The target is the PUA domain of tRNA-guanine(15) transglycosylase from Methanocaldococcus jannaschii.

Target sequence: KYRVVVNKEAEEFAREGRNVFAKFVIDCDEELRPYEEVLVVNEDDELLAYGTTILNGIELREFNYGLAVKVRGGLK

Starting antibody Fv, numbered sequentially along each chain: VH: QVQLVQSGAEVKKPGASVKVSCKAFGYTFTEQFIHWVRQAPGQGLEWVGWIFPGIGSTNYAQKFQGRVTMTRDTSISTAYMELSRLRSDDTAVYYCARENEDGGYFAIWGQGTMVTVSS VL: DIQMTQSPSSVSASVGDRVTIACRASESNIQGLNWYQQRPGKAPQLLIYAISKLHSGVPSRFSGSGSGTDFTLTINSLQPEDFATYYCQQNKKLPTTFGGGTKLEIK

Structure prediction before any mutation:
């Protein structure tokens, strides 16, 4: 399953089911495309949330603005 | 009407600290990034850092690490920038600006706060 | 850090002139290149975002273009209110960085 990795500061609000901003993304699977199912994880590969990408894999790793993942659910 | 209103001018001695406020109006304060940008007299724009008021997350330019602290008070929709151990080359106008979600540009700026550091 | 180099640092022109201002990035693939106008004593105001998109309310005499490392702001038929300082900005990577500015003065 494709992954988006967020920094430590974003973990709590991702677990709460809030959308993930690109500023908080530190890595992802490079083959991701927009509007694909994705798992949101922390640096230890712990599952935080799931949803749908807004950006492709290059944009997810490079963009410093906007939403990255539209979260459908958090794993509190 | 969306706007950012900053605190008034400050005069400080070297070694002191200054705390500039930026009060947001007309939008949901916790949902948008606030950047701080400074401009020394006659000079260009220099990025200081950002804060995301929703969770208090910050990112500072390396030049200011250890001297700058950005905070916010969500109950009054106000962001703050505190700069410590001031020196004469910190004399500048300090702006807060809101990043637009859709493009990473700054369409809304505060009016600026002049901070003068002199002995 | 991505360095943004503007040229010229200043330019003198007359009302009605066409003026171009250049901005060069130290890294390629800048997609979020923005331009700001700053009048004396005022905060910067957004003109152009995403290289070529006009911000709401900005006159059509302003245009932006470019790709890779080289970007330009063009003002067609200069008006008196256009005499100001102009800055480019990249906000693709942190730290966001601005060009050094181009002061546009009346001849």
């Amino acid at each position: 399953k494709y992954r988006v990795v967020v920094n430590k500061e974003a973990e709590e609000f991702a677990r709460e089911g809030r959308n993930v901003f690109a500023k908080f993304v530190i890595d992802c699977d490079e083959e991701l495309r927009p509007y694909e199912e994705v798992l949101v994880v922390n640096e230890d590969d712990e599952l935080l949330a799931y949803g749908t990408t807004i950006l492709n894999g290059i944009e997810l790793r490079e963009f410093n603005y906007g939403l990255a993942v539209k979260v459908r659910g958090g794993l509190k | 009407q969306v706007q950012l209103v900053q605190s008034g001018a400050e005069v400080k001695k070297p070694g002191a600290s200054v705390k500039v406020s930026c009060k947001a109006f007309g939008y949901t304060f916790t949902e948008q990034f606030i950047h701080w940008v400074r401009q020394a007299p006659g000079q260009g724009l220099e990025w200081v850092g950002w804060i995301f008021p929703g969770i208090g997350s910050t990112n500072y330019a390396q030049k200011f690490q250890g001297r700058v602290t950005m905070t916010r008070d969500t109950s009054i929709s106000t962001a703050y920038m505190e700069l410590s151990r001031l020196r004469s080359d910190d004399t500048a106008v300090y702006y807060c600006a809101r990043e637009n979600e859709d493009g990473g540009y700054f369409a809304i700026w505060g009016q600026g706060t002049m901070v003068t550091v002199s002995s | 850090d991505i360095q943004m180099t503007q040229s010229p640092s200043s330019v003198s022109a007359s009302v009605g002139d066409r003026v171009t201002i250049a901005c060069r990035a130290s890294e390629s693939n800048i997609q979020g290149l923005n331009w700001y106008q700053q009048r004396p004593g005022k905060a910067p105001q957004l003109l152009i975002y995403a290289i070529s998109k006009l911000h709401s309310g900005v006159p059509s005499r302003f245009s932006g273009s470019g790709s890779g490392t080289d970007f330009t702001l063009t003002i067609n038929s200069l008006q008196p209110e256009d005499f100001a300082t102009y800055y480019c900005q990249q906000n693709k990577k942190l730290p966001t960085t601005f060009g050094g500015g181009t002061k546009l003065e009346i001849k």

All structures and binding outcomes here are computed predictions, not experimental measurements.

## Design 1: heavy-chain E31R

The heavy-chain E31R variant is predicted to bind less strongly than the parent sequence, here the starting antibody. The glutamate in CDR-H1 only grazes target F21, while arginine brings a positive charge close to target R18. Repulsion is the likely cost, and the replacement is dropped.

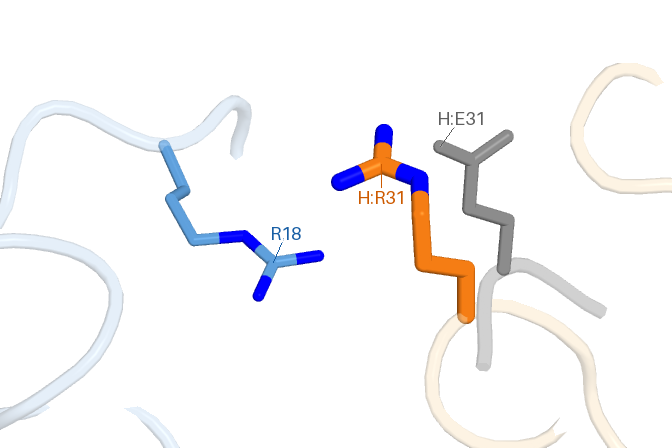
Heavy-chain E31R and target R18, with the old side chain in gray, the new one in orange and the target in blue. In every panel, a dashed line is a polar contact in that particular model; a bond that most other predictions lack is treated as absent in the text.

## Design 2: heavy-chain G103Y

With heavy-chain G103Y, modelled binding is about as strong as in the parent sequence. Glycine and tyrosine at this CDR-H3 position both just brush target Y65, so the ring adds little contact. Light-chain K93 comes to rest against target E62 without evident benefit. The glycine stays.

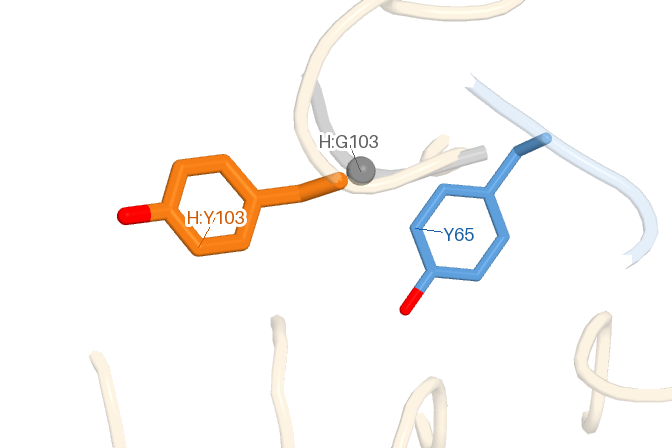
Heavy-chain G103Y beside target Y65.

## Design 3: heavy-chain W50E/E99Q

The model indicates that heavy-chain W50E/E99Q weakens the interface. In the parent sequence, target K23 lies against heavy-chain W50 in CDR-H2 and forms a salt bridge with heavy-chain E99 in CDR-H3. The new glutamate takes over the salt bridge, while the glutamine only skims target Y65 and G66.

Heavy-chain T30 and S57 gain hydrogen bonds to target R18 and K23, respectively, and light-chain N91 loses its bond to target N64. Relocating the charge may not make up for removing the aromatic surface beside the lysine, but the effects of the two replacements cannot be separated. Neither is kept.

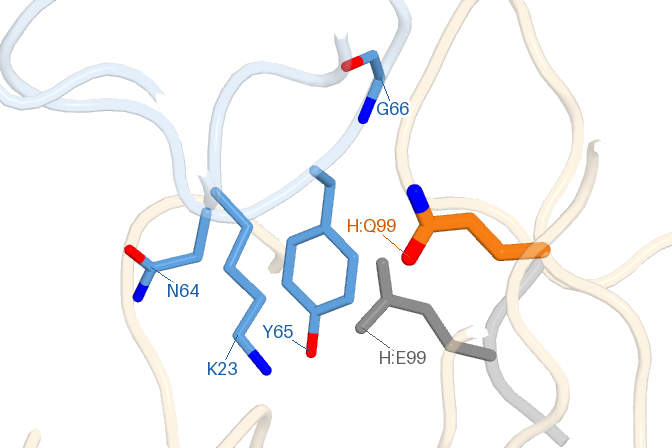
Heavy-chain E99Q with target K23, N64, Y65 and G66.

## Design 4: heavy-chain G103A

Heavy-chain G103A is expected to come out roughly level with the parent sequence. Like glycine, alanine makes only marginal contact with target Y65. The added methyl group seems to fit without contributing, and it is not carried forward.

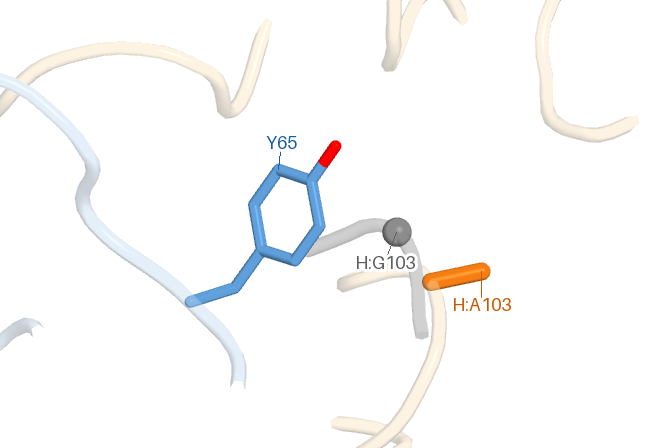
Heavy-chain G103A beside target Y65.

## Design 5: heavy-chain E31D

Heavy-chain E31D improves predicted affinity. Where glutamate merely grazes target F21, aspartate forms a salt bridge with target R18. The charge is unchanged, so the gain probably comes from geometry, with the shorter side chain placing its carboxylate where the arginine can pair with it. This also fits the penalty for a positive charge in design 1. The variant becomes the parent sequence.

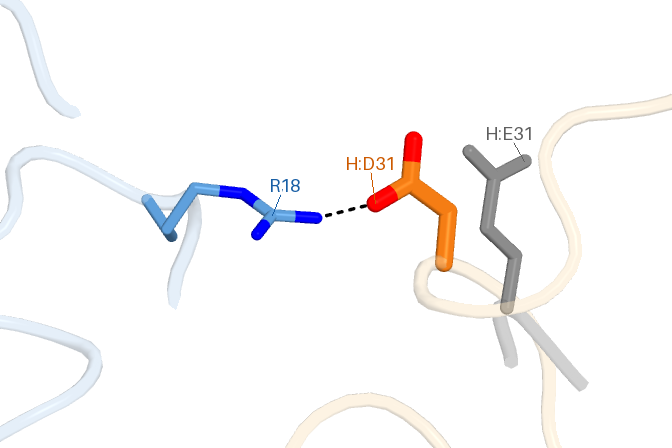
Heavy-chain E31D with target R18.

## Design 6: heavy-chain E99D

The heavy-chain E99D variant is predicted to bind less strongly than the parent sequence. Glutamate forms a salt bridge with target K23, whereas aspartate holds no lasting target contact, presumably because it falls short. Heavy-chain D102 pairs with the lysine instead and meets target F21 and Y65, while light-chain L94 loses contact with target N64. The rearrangement apparently does not compensate, and the glutamate is retained.

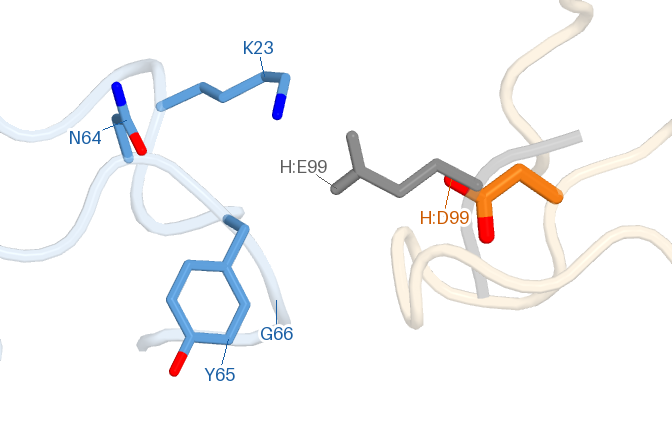
Heavy-chain E99D with target K23, N64, Y65 and G66.

## Design 7: heavy-chain Q32Y

With heavy-chain Q32Y, computed binding is about the same as for the parent sequence. Neither residue engages the target consistently, although the position lies in CDR-H1 right beside the aspartate that pairs with target R18. The glutamine stays.

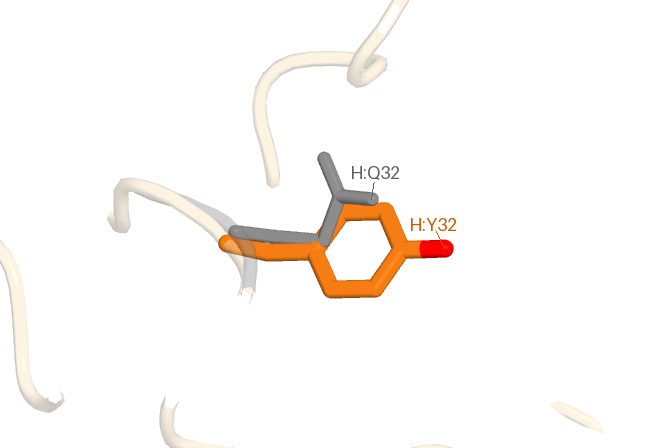
Heavy-chain Q32Y, with no target residue near enough to draw.

## Design 8: heavy-chain D102Y

According to the model, heavy-chain D102Y strengthens the interface. In the parent sequence, this CDR-H3 aspartate has no stable partner on the target. Tyrosine settles against target I54 and L67, and neighbouring heavy-chain E101 gains a backbone-to-backbone hydrogen bond with target L67. An aromatic ring suits these aliphatic side chains better than a carboxylate does, and it may also help seat the loop. The replacement joins heavy-chain E31D in the parent sequence.

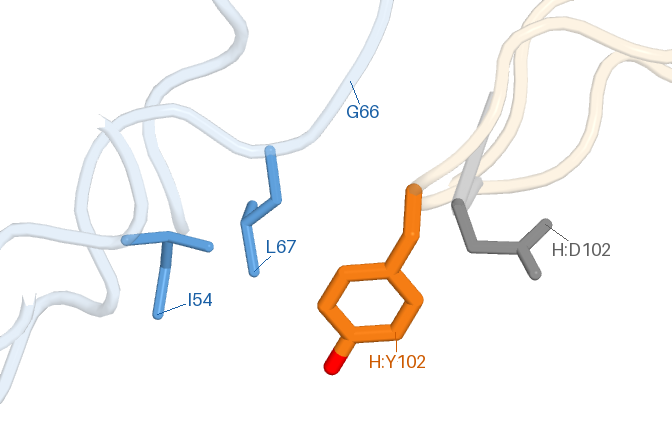
Heavy-chain D102Y with target I54, G66 and L67.

## Design 9: heavy-chain D31V

Heavy-chain D31V is expected to fall far behind the parent sequence. Valine trades the salt bridge to target R18 for glancing contact with target F13, R18 and F21. The hydrogen bonds from heavy-chain T30 to target R18 and from heavy-chain E101 to target L67 also disappear, though light-chain Q31 gains contact with target F63. Despite the nearby aromatic rings, a small hydrophobic residue seems a poor substitute for the charge pair. The aspartate stays.

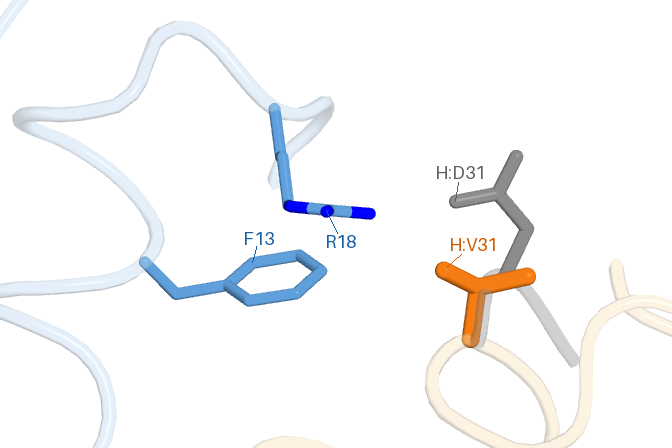
Heavy-chain D31V with target F13 and R18.

## Design 10: heavy-chain D31E

Heavy-chain D31E sharply lowers predicted affinity. Restoring the starting glutamate keeps the negative charge but loses the salt bridge, leaving only faint contact with target R18 and F21. Together with design 5, this suggests that the position needs the length of aspartate as well as its charge. The parent sequence is unchanged.

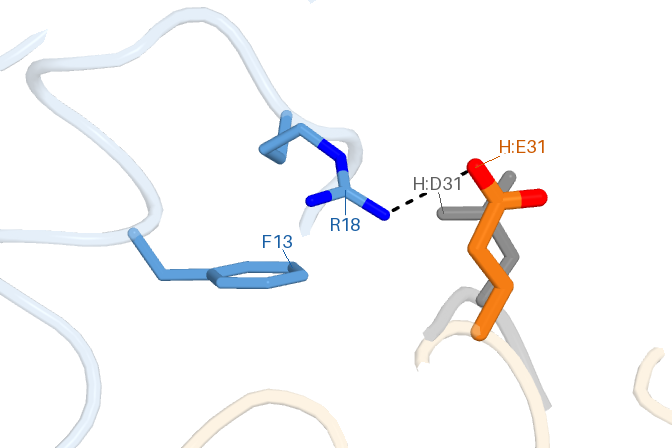
Heavy-chain D31E with target F13 and R18.

## Design 11: heavy-chain G103D

The heavy-chain G103D variant is predicted to bind about as strongly as the parent sequence. Aspartate only brushes target Y65, as glycine, alanine and tyrosine do. Such slight contact probably explains why neither bulk nor negative charge matters much here. The glycine is retained.

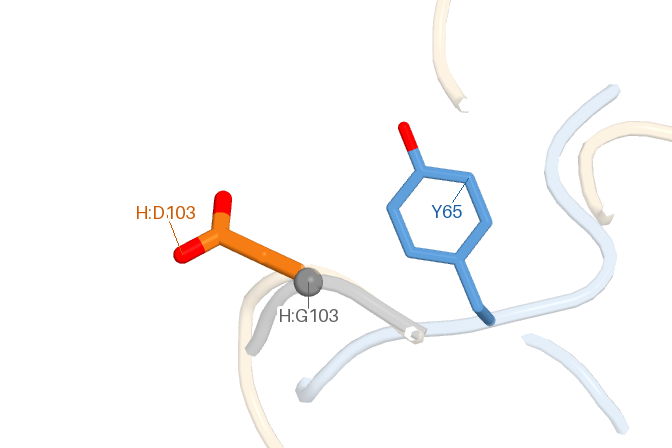
Heavy-chain G103D beside target Y65.

## Design 12: heavy-chain N100D/light-chain G32A

With heavy-chain N100D/light-chain G32A, modelled binding is stronger than in the parent sequence. In CDR-L1, alanine sits against target Y65, which glycine hardly reaches. Heavy-chain position 100, in CDR-H3, has no persistent target contact as either asparagine or aspartate.

A methyl group filling space beside the ring is a plausible explanation, but the aspartate could act indirectly through loop shape or charge, and neither replacement is tried alone. Both enter the parent sequence.

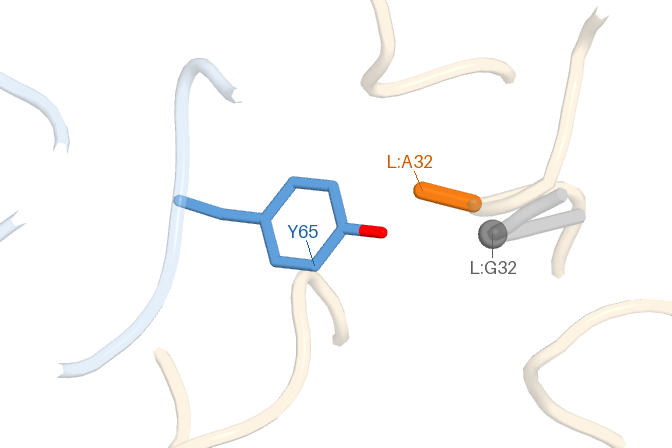
Light-chain G32A beside target Y65.

## Design 13: light-chain N91V

The model suggests that light-chain N91V leaves the interface about as strong as before. This CDR-L3 asparagine hydrogen-bonds to target N64 in the starting antibody, but in the parent sequence it only skims target N64 and Y65. Valine rests against target Y65, and heavy-chain S57 gains packing with target E9. The added contacts bring no clear advantage, so the asparagine stays.

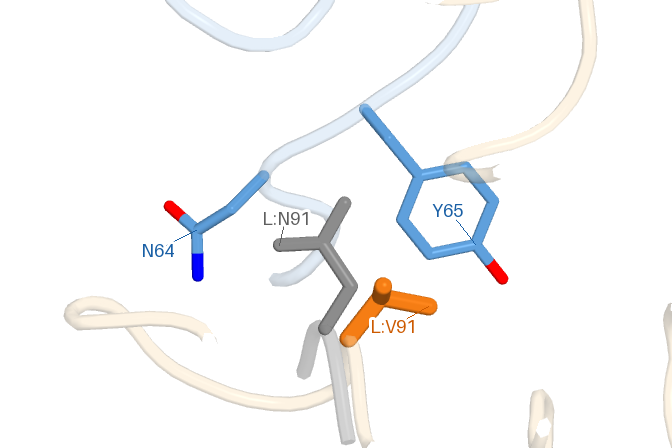
Light-chain N91V with target N64 and Y65.

## Design 14: heavy-chain I55V

Heavy-chain I55V is expected to trail the parent sequence by a wide margin. The CDR-H2 isoleucine spans target E9, A10, F13 and F24, all in helices, while valine retains only target F13. Heavy-chain F52 loses its own contact with that ring, and the hydrogen bonds from heavy-chain T30 and E101 are lost too. Removing a single carbon appears to loosen a close fit on which other contacts depend. The isoleucine is kept.

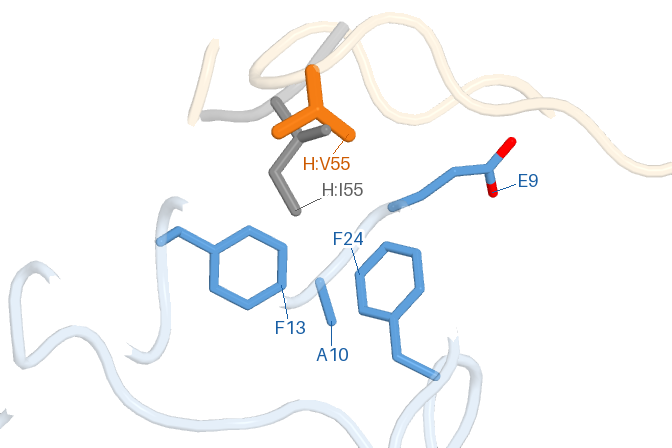
Heavy-chain I55V with target E9, A10, F13 and F24.

## Design 15: heavy-chain E101L

Heavy-chain E101L greatly weakens predicted affinity. The CDR-H3 glutamate lies against target F21, with its backbone hydrogen-bonded to that of target L67. Leucine contacts target F21, K23 and F24, and the backbone bond moves to target G66.

Meanwhile, heavy-chain Y102 loses target I54, heavy-chain I55 loses target A10, and heavy-chain T30 no longer bonds to target R18. Leucine seems to gain its own contacts at the expense of the wider fit, and it is dropped.

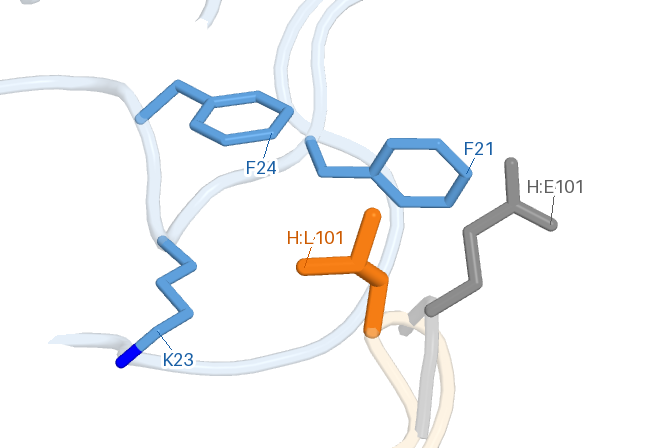
Heavy-chain E101L with target F21, K23 and F24, the old binder overlaid on the new pose.

## Design 16: heavy-chain F52L/E101N

With heavy-chain F52L/E101N, computed binding is far weaker than for the parent sequence. The CDR-H2 phenylalanine meets target F13, F21 and F24, whereas leucine misses target F13. In CDR-H3, asparagine loses the backbone bond to target L67 and only grazes target F21, G66 and L67. Heavy-chain I55 also leaves target E9 and A10, and heavy-chain T30 loses its bond to target R18. Either replacement could account for the decline, and neither is kept.

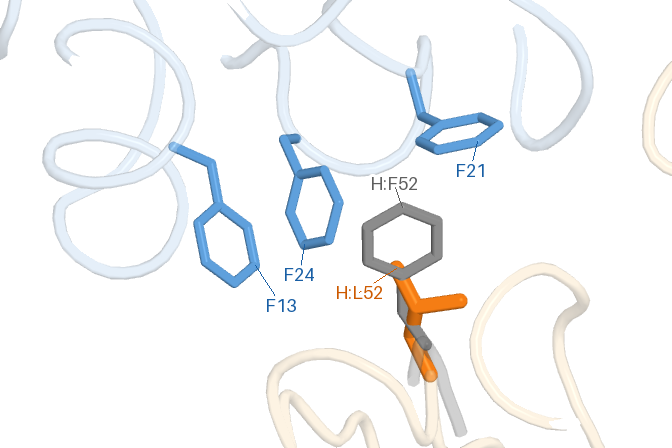
Heavy-chain F52L with target F13, F21 and F24.

## Design 17: heavy-chain F33Y

In the model, heavy-chain F33Y severely weakens the interface. The CDR-H1 phenylalanine nestles against target F21, K23 and F24. Tyrosine instead hydrogen-bonds to target N7 and E9 and lies against target E9 and F24, and the binding pose shifts.

Some contacts appear, such as heavy-chain I55 with target K8, but heavy-chain T30, W50 and F52 lose their respective contacts with target R18, K23 and F21. The original site probably cannot accommodate the added hydroxyl group. The phenylalanine stays.

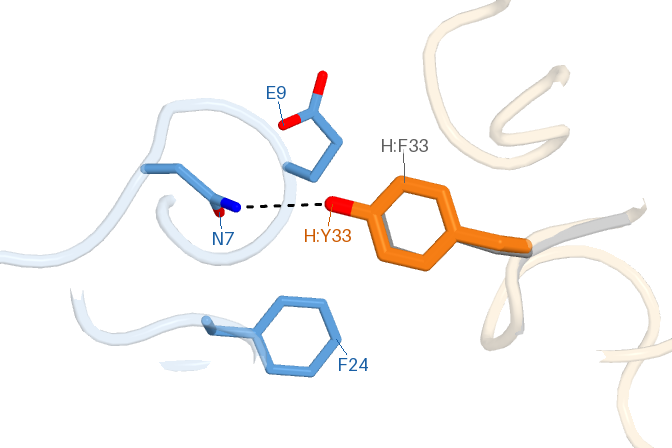
Heavy-chain F33Y with target N7, E9 and F24, the old binder overlaid on the new pose.

## Final sequence and target preferences

Design 12 is the best overall and is predicted to bind far more strongly than the starting antibody, with a confidently modelled interface. It carries heavy-chain E31D/N100D/D102Y and light-chain G32A.

Final sequence: VH: QVQLVQSGAEVKKPGASVKVSCKAFGYTFTDQFIHWVRQAPGQGLEWVGWIFPGIGSTNYAQKFQGRVTMTRDTSISTAYMELSRLRSDDTAVYYCAREDEYGGYFAIWGQGTMVTVSS VL: DIQMTQSPSSVSASVGDRVTIACRASESNIQALNWYQQRPGKAPQLLIYAISKLHSGVPSRFSGSGSGTDFTLTINSLQPEDFATYYCQQNKKLPTTFGGGTKLEIK

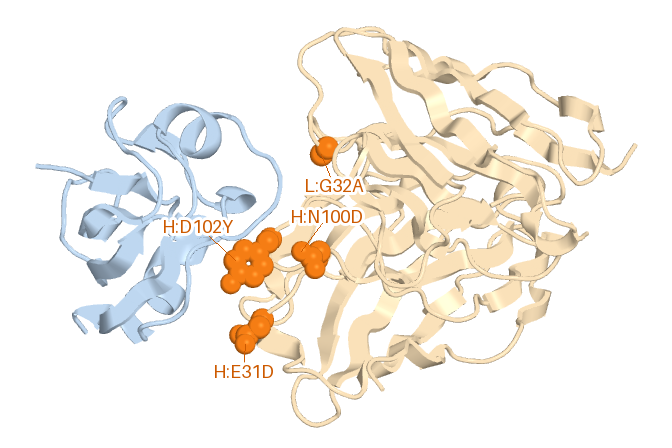
The whole final complex, with the target in pale blue, the binder in pale orange and side chains that differ from the start as orange spheres.

The predictions favor a closely fitted hydrophobic core, with heavy-chain F33, W50, F52 and I55 covering target F13, F21, K23 and F24. Around it, they favor acids of particular lengths: aspartate at heavy-chain 31 for target R18, and glutamate at heavy-chain 99 for target K23. Heavy-chain T30 and S57 add hydrogen bonds to target R18 and E9.

Along the target loop from N64 to L67, the favored arrangement keeps heavy-chain E101 with its backbone bond and places tyrosine at heavy-chain 102 against target I54 and L67. Light-chain L94 meets target N64, and light-chain A32 meets target Y65, though the alanine's benefit is seen only together with heavy-chain N100D. Heavy-chain 32 and 103 and light-chain 91 tolerate the replacements tried but show no clear gain.

The predictions argue against placing a positive charge near target R18, removing or resizing either paired acid, or putting leucine at heavy-chain 101. They also warn against treating similar side chains as interchangeable in the core, where an added hydroxyl at heavy-chain 33 or a missing carbon at heavy-chain 55 carries a large predicted cost.